A tyrosine set between prolines in a hydrophobic loop was the most distinctive residue of this site on a UspA domain-containing protein from Cnidaria. The starting binder, a 91-residue minibinder, laid its first and third helices against that loop and a nearby helix, while its fourth helix met a more polar patch. All structures and binding effects described here were predicted by computer, not measured in a laboratory.

Target sequence: MASKGNLNLLCVDGSSHSDRAFEWYSSHYHREGDRIGICTIHEIPYVPMGLYEDGLMLSEAAYPQLLNDSVNKSKEICETFKQRCLDIAKVNPEIYCITAEDSVGNTICKVAKDNNASTIIIGQRGLGAIRRTLLGSVSDYVVHHSHIPTIVVPATQ

Starting binder: GLKELKKLLTKKFKALVELRANPNVEDYDETLMEIIDGFIEVIENAKGDPDLIKGAILNGKYAALMIKNQEIADEYEDEVYDLEYEVEKAN

Here is the predicted structure of the unmutated complex.
């Protein structure tokens, strides 16, 4: 087998947190021969079925459009990070643009496991005024459930 | 009560759909902020109705994603994700 580099899975969502995580990764962690995975998970807007009497009709009109918005935004994010990988890290990344089936965190763990990721990189969202070592819901889930080394890049560098 | 919160969610969802249909308005981001504030109120107060909370969370995330000012979008997205985490920990 030809030697394959480690797969570093970057979980990105278009926020400044993802930008910061990518910048940290490319500047400090990326090594020659490493592979990069860009993982973007989108969720679909939802209105509960019993919310109002004609909610089905509003849902039928709105949700295809909102879904398409979410999908298009995810594709834009993937293309942005793909170009950054090519320009900065000189790597053509593997792209995982996926609709969440259960939750964002669960989906990340599945992608990482199915593709034998060596490391997961996630940008931490901003914390409240209380200084704590609390992780956001996605980061917390991934740290506890992926069983893969996970790097959480702080909101402030 | 829950009845008022369901009305609030519906009202804000309708406003979101209307704004999406006519997005070229001067106060676009401010309108989205008011819409998301409504979803946040639902998340914070809809005790015992996980379906209502889930709807508010997902619509809040979508709305925050559409804010044009990135700093504001980040702040609102962070708030909705923090609330989601708190809801999940409480269950």
């Amino acid at each position: 087998m030809a030697s394959k580099g480690n797969l570093n899975l970057l979980c990105v969502d278009g926020s400044s947190h993802s930008d910061r995580a990518f910048e940290w990764y490319s500047s400090h962690y990326h090594r020659e021969g490493d592979r990069i995975g860009i993982c973007t998970i989108h969720e679909i807007p939802y209105v509960p079925m019993g919310l109002y009497e004609d909610g089905l009709m509003l849902s039928e009109a709105a949700y295809p459009q909102l879904l398409n918005d979410s999908v298009n935004k995810s594709k834009e994010i993937c293309e942005t990070f793909k170009q950054r990988c090519l320009d900065i890290a000189k790597v053509n990344p593997e792209i995982y643009c996926i609709t969440a089936e259960d939750s964002v965190g669960n989906t990340i763990c599945k992608v990482a496991k199915d593709n034998n990721a060596s490391t997961i990189i996630i940008g931490q969202r901003g914390l409240g005024a209380i200084r704590r070592t609390l992780l956001g819901s996605v980061s917390d889930y991934v740290v506890h459930h992926s069983h893969i080394p996970t790097i959480v890049v702080p909101a402030t560098q | 009560g829950l009845k008022e919160l369901k009305k609030l969610l519906t009202k804000k969802f309708k406003a979101l759909v209307e704004l999406r249909a006519n997005p070229n308005v001067e106060d676009y981001d401010e309108t989205l902020m008011e819409i998301i504030d409504g979803f946040i109120e639902v998340i914070e107060n809809a005790k015992g109705d996980p379906d209502l909370i889930k709807g508010a969370i997902l619509n809040g995330k979508y709305a925050a994603l559409m804010i044009k000012n990135q700093e504001i979008a980040d702040e609102y997205e962070d708030e909705v994700y923090d609330l989601e985490y708190e809801v999940e920990k409480a269950n």

Every mutation was made in the binder, and each variant was built on and compared with the reference, the best design up to that point.

The first variant put methionine in place of both Arg20 and Leu58, and alanine in place of Val87. It scored far below the reference. Arg20 had hydrogen-bonded to target Gln65 and formed a salt bridge with target Asp69, neither of which methionine could replace, and Leu58 had rested on target Glu43 and Tyr46. No reliable complex emerged, leaving the cause uncertain.

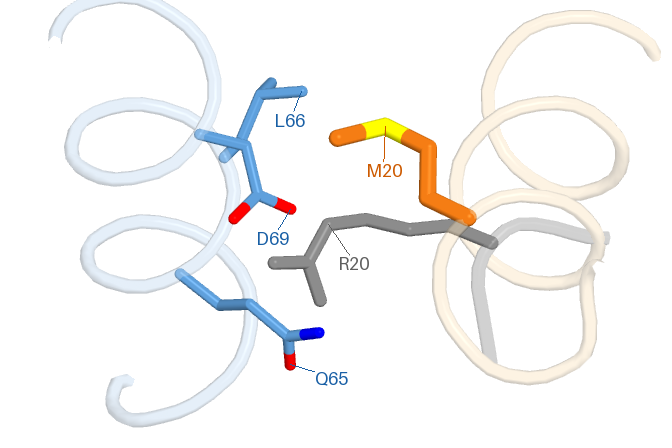
Methionine in place of Arg20 near target Gln65, Leu66 and Asp69, with the old side chain gray, the new one orange and target residues blue. The close-ups each come from a single predicted structure, whose polar contacts are dashed; the text goes by what most predictions agree on, which may be fewer bonds.

Glutamate in place of Asp51, with methionine in place of Glu77, was predicted to be helpful and gave a new reference. Glu51 kept the hydrogen bond to target Tyr46 but lost the packing there. Glu77 had sat close to target Asp13, whereas Met77 lay against target Arg125. Relief of charge repulsion was a plausible reason for the gain.

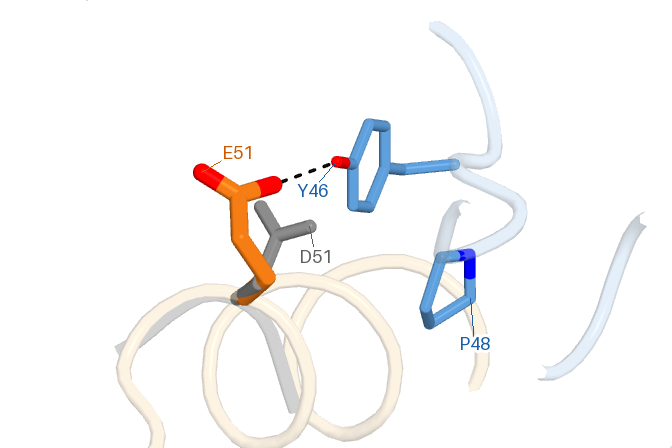
Glutamate in place of Asp51, beside target Tyr46 and Pro48.

With aspartate in place of Glu51, valine in place of Leu65 and lysine in place of Tyr81, predicted affinity decreased. Asp51 regained its packing, and Val65 still touched target Lys73. Lys81 formed a salt bridge with target Asp13 but gave up the ring's contact with target Val138, while binder Met77 and Asp78 lost interactions with target Arg125. The new charge pair may not have repaid those losses.

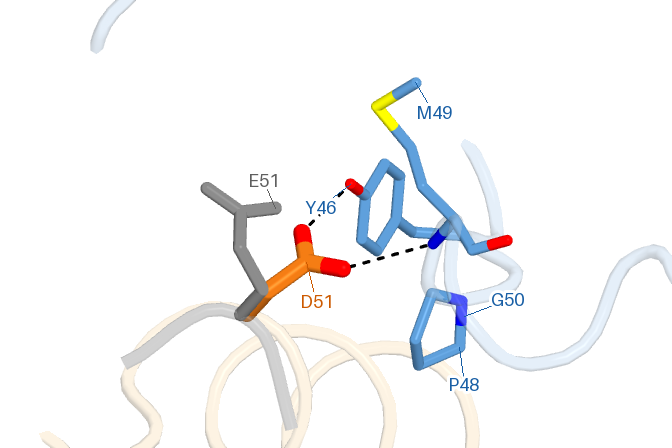
Aspartate in place of Glu51, with target Tyr46, Pro48, Met49 and Gly50.

A variant with tryptophan in place of Thr10, isoleucine in place of Gly55 and phenylalanine in place of Tyr62 was expected to be a much weaker binder. Trp10 and Ile55 both added contacts around target Pro48. Phe62 kept target Pro45 but lost target Leu66 and the hydrogen bond to target Asp69. Extra bulk against the loop may have disturbed the neighbouring fit.

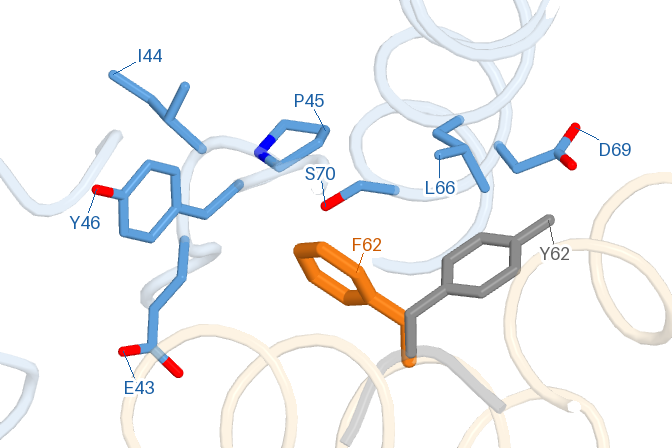
Phenylalanine in place of Tyr62, with target Pro45, Leu66, Asp69 and Ser70.

Tyrosine in place of Thr10, glutamine in place of Arg20 and isoleucine in place of Asp78 were together predicted to be very harmful. Tyr10 reached target Pro48 and Tyr52, but Gln20 lost the salt bridge to target Asp69. Asp78 had paired with target Arg125 and hydrogen-bonded to target His17 and the Gly126 backbone. Isoleucine merely touched that glycine, probably a poor exchange in so polar a spot.

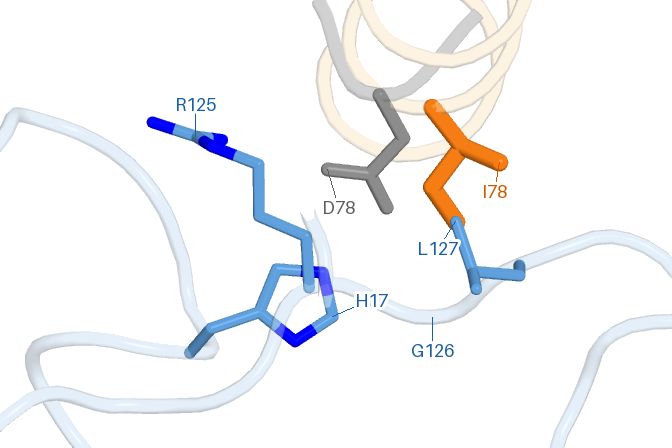
Isoleucine in place of Asp78, with target His17, Arg125 and Gly126.

Next came glutamate in place of Leu8, phenylalanine in place of Met66 and leucine in place of Ala73. Predicted affinity increased, and this became the reference. Phe66 spread from target Asp69 onto target Lys73, and Leu73 reached target Ser15, where alanine had made no lasting contact. The larger side chains probably covered more surface, while position 8 stayed out of the interface.

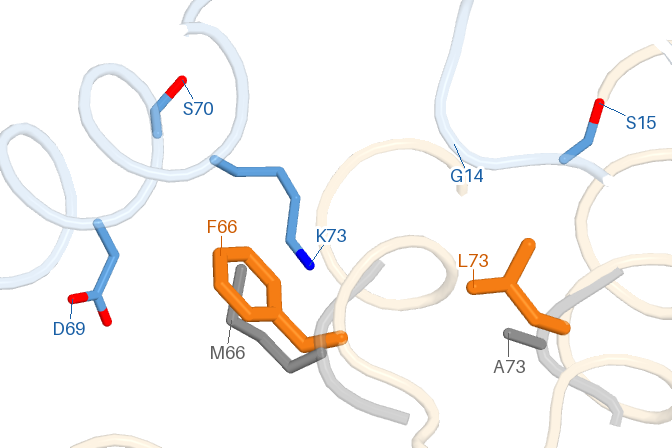
Phenylalanine in place of Met66 and leucine in place of Ala73, with target Ser15, Asp69 and Lys73.

Glutamine in place of Phe13, lysine in place of Leu65 and arginine in place of Phe66 scored far below the reference. Phe13 had nestled among target Val47, Pro48, Leu51 and Leu66; glutamine kept only the valine and hydrogen-bonded to target Ser59. Lys65 hardly reached the target, and Arg66 bonded to the backbone of target Asp69. These polar bonds seemed poor substitutes for hydrophobic packing.

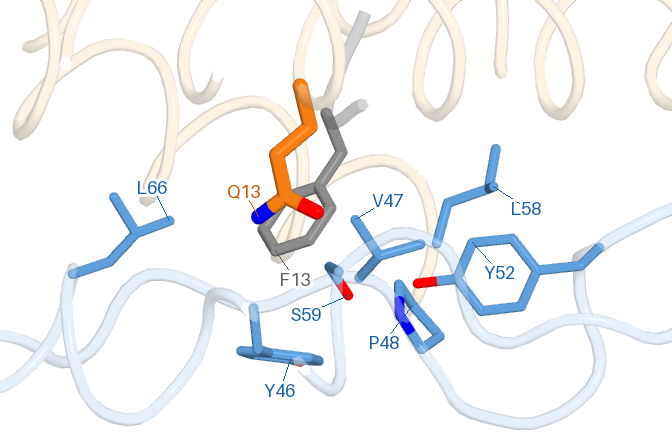
Glutamine in place of Phe13, with target Val47, Pro48, Ser59 and Leu66.

Predicted affinity decreased sharply with phenylalanine in place of Asn59 and valine in place of Asp82. The ring lay along target Pro45 to Val47 but could not reproduce asparagine's hydrogen bond to the target Tyr46 backbone. Val82 traded a salt bridge with target Arg131 for contact with target Leu127. The binder also shifted, suggesting that these polar links had helped position it.

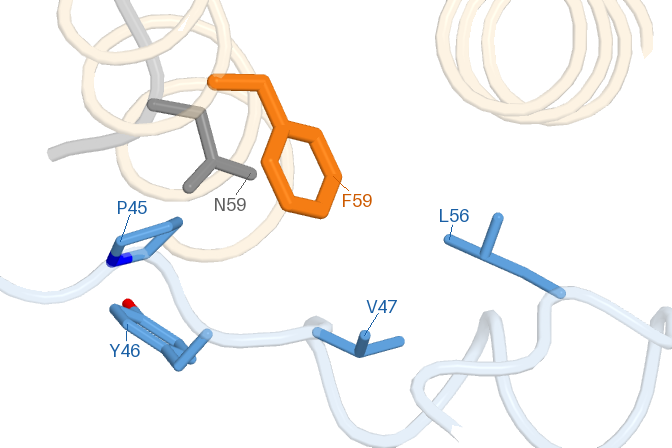
Phenylalanine in place of Asn59, against target Pro45, Tyr46 and Val47.

Arginine in place of both Asn59 and Leu65, with asparagine in place of Asp82, was predicted to be very harmful. This altered the partner of the target Tyr46 backbone and removed the charge facing target Arg131. With no dependable binding arrangement, the individual effects could not be separated.

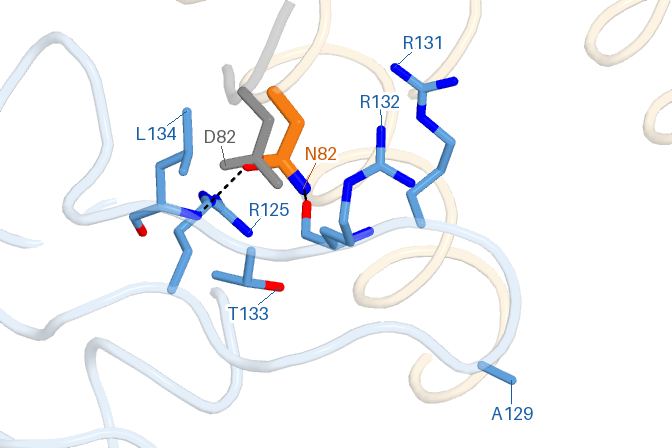
Asparagine in place of Asp82, near target Arg125 and Arg131.

Threonine in place of Arg20, phenylalanine in place of Tyr62 and arginine in place of Leu65 gave a variant expected to be a stronger binder, which took over as the reference. Thr20 exchanged the salt bridge with target Asp69 for packing on target Leu66. Phe62 lost a backbone hydrogen bond but kept its contacts with target Pro45, Leu66 and Ser70. Arg65 still lay along target Lys73 and added hydrogen bonds to target Ser70 and Ser74, which may have driven the gain. Phe62 and Arg65 had each appeared in a poorer variant, so the accompanying mutations evidently mattered.

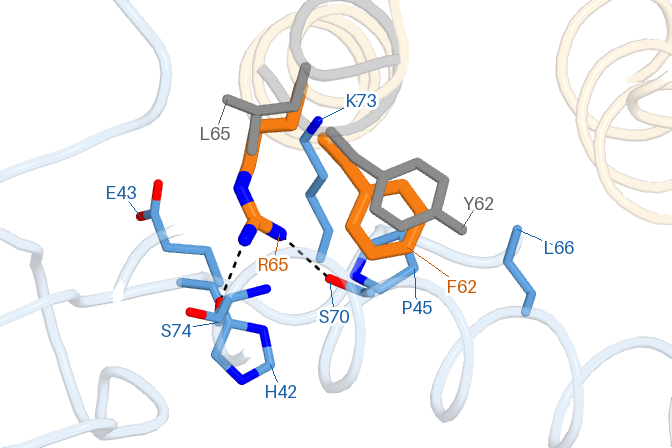
Phenylalanine in place of Tyr62 and arginine in place of Leu65, with target Pro45, Leu66, Ser70, Lys73 and Ser74.

Methionine in place of Leu9 and glutamine in place of Met77 were predicted to be harmless, scoring about level with the reference, which was retained. Met9 covered target Tyr46 and Pro48 as leucine had. Gln77 only grazed target Asp13, where methionine had packed, suggesting that being uncharged mattered more there than close contact.

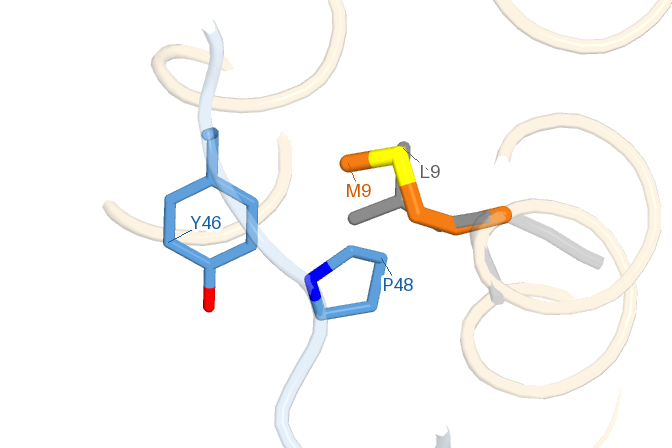
Methionine in place of Leu9, against target Tyr46 and Pro48.

A variant carrying leucine in place of Phe13, tyrosine in place of Arg65 and glycine in place of Asp82 scored far below the reference. Leu13 touched only target Val47 and Leu58, apparently filling the hydrophobic patch less well than the ring. Tyr65 kept the hydrogen bond to target Ser74 but not Ser70, and Gly82 lost the salt bridge to target Arg131.

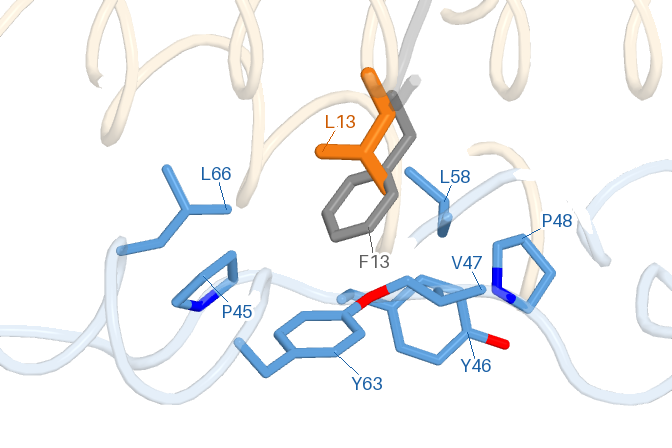
Leucine in place of Phe13, with target Pro45, Val47, Pro48, Leu58 and Leu66.

Putting leucine in place of Gly55, Arg65 and Gln70 was expected to make a much weaker binder. Leucine could replace neither Arg65's bonds to the target serines nor Gln70's bond to the backbone of target Gly14, and at position 55 it may have crowded target Tyr46. The complex was too uncertain to confirm this.

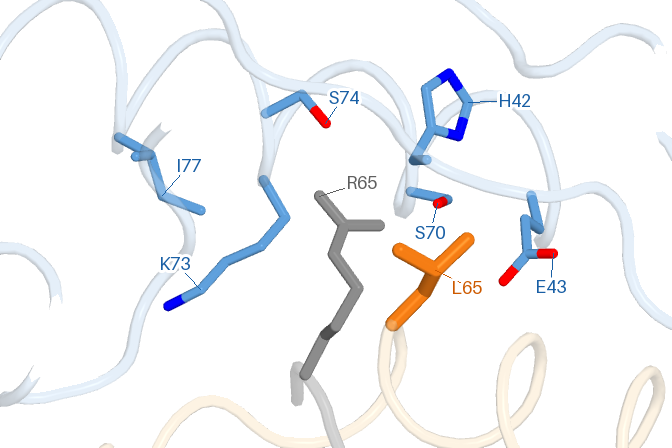
Leucine in place of Arg65, overlaid on the reference's pose, with target Ser70, Lys73 and Ser74.

Valine in place of Phe66, leucine in place of Gln70 and asparagine in place of Met77 decreased predicted affinity greatly. Again no trustworthy complex was found. Phe66 had covered target Asp69 and Ser70, and Met77 target Asp13, so shorter side chains may have left gaps, alongside the lost bond to target Gly14.

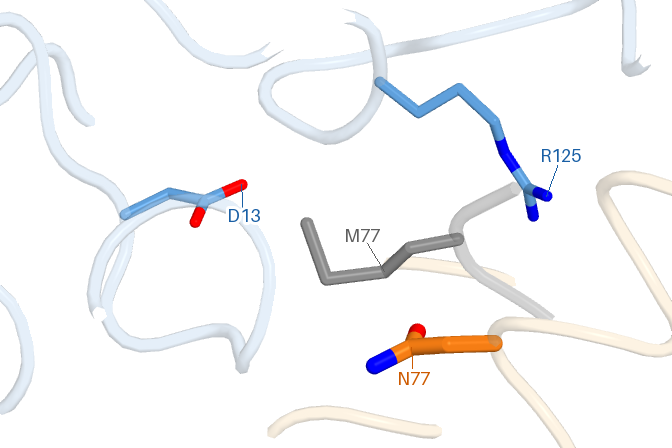
Asparagine in place of Met77, near target Asp13 and Arg125.

Glutamine in place of Ala21, leucine in place of Arg65 and methionine in place of Leu73 scored below the reference. Gln21 only brushed the target, and Met73 added target Gly14 to its contact with Ser15. Leu65 stayed on target Lys73 but lost both serine hydrogen bonds, a likely contributor to the decline.

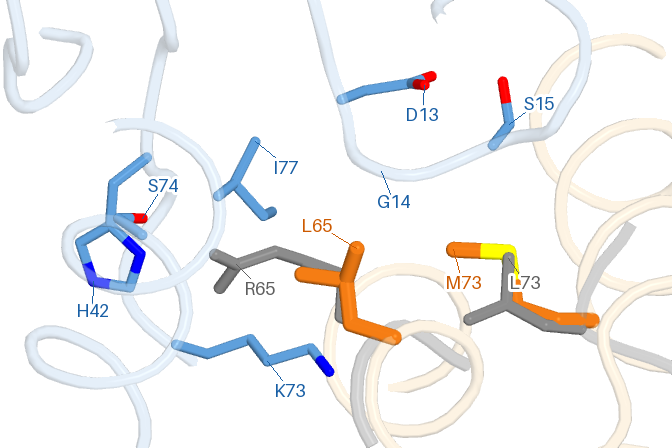
Leucine in place of Arg65 and methionine in place of Leu73, with target Gly14, Ser15, Lys73 and Ser74.

Glutamate in place of both Leu9 and Met77, with tyrosine in place of Lys61, was predicted to be very harmful. No convincing complex formed. Plausible causes were a charge against target Tyr46 and Pro48, renewed repulsion from target Asp13, and loss of Lys61's salt bridge to target Glu43.

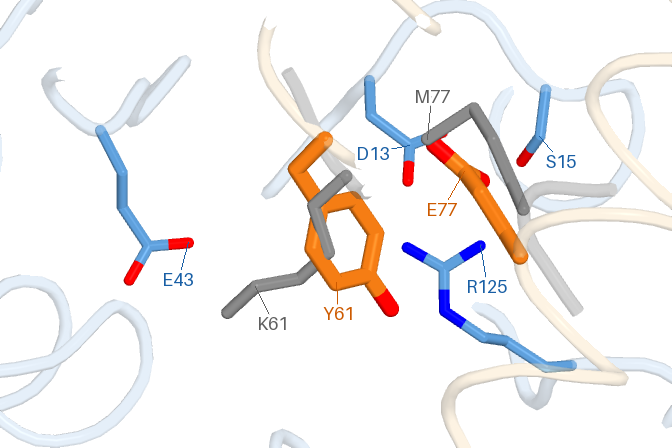
Tyrosine in place of Lys61 and glutamate in place of Met77, overlaid on the reference's pose, with target Asp13, Glu43 and Arg125.

The best design overall carried Glu8, Thr20, Glu51, Phe62, Arg65, Phe66, Leu73 and Met77. It scored far above the starting binder and had a confidently predicted interface.

Final binder: GLKELKKELTKKFKALVELTANPNVEDYDETLMEIIDGFIEVIENAKGDPELIKGAILNGKFAARFIKNQEILDEYMDEVYDLEYEVEKAN

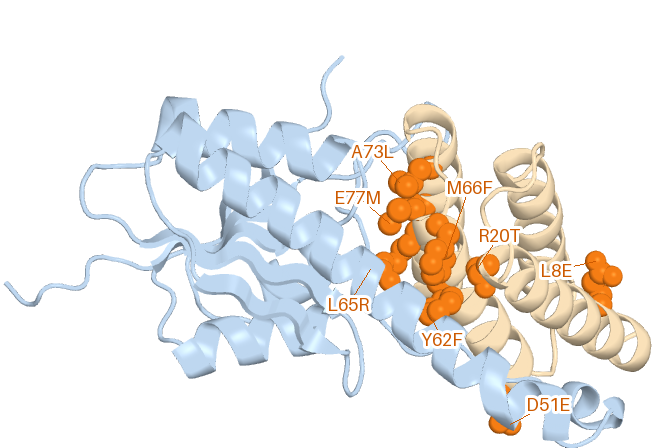
The final complex, with the target pale blue, the binder pale orange and side chains that differ from the start as orange spheres.

Because mutations came in groups, preferences at single positions remained inferences. The predictions favored hydrophobic cover for the target's Pro45 to Pro48 loop and Leu66, supplied by phenylalanine at binder positions 13 and 62 and leucine or methionine at 9. Phe66 and Leu73 extended the packing. Around this core they favored matched polar partners: Asn59 and Gln70 for the backbones of target Tyr46 and Gly14, Arg65 for target Ser70 and Ser74, Lys61 for target Glu43, and Asp78 and Asp82 for target Arg125 and Arg131. Binder Tyr81 covered target Arg125 and Val138, and position 77 was best left uncharged, as methionine or glutamine. The predictions disfavored variants with bulky residues at binder positions 10 or 55, a smaller or polar residue at 13, an acid facing target Asp13, or greasy side chains replacing those polar partners.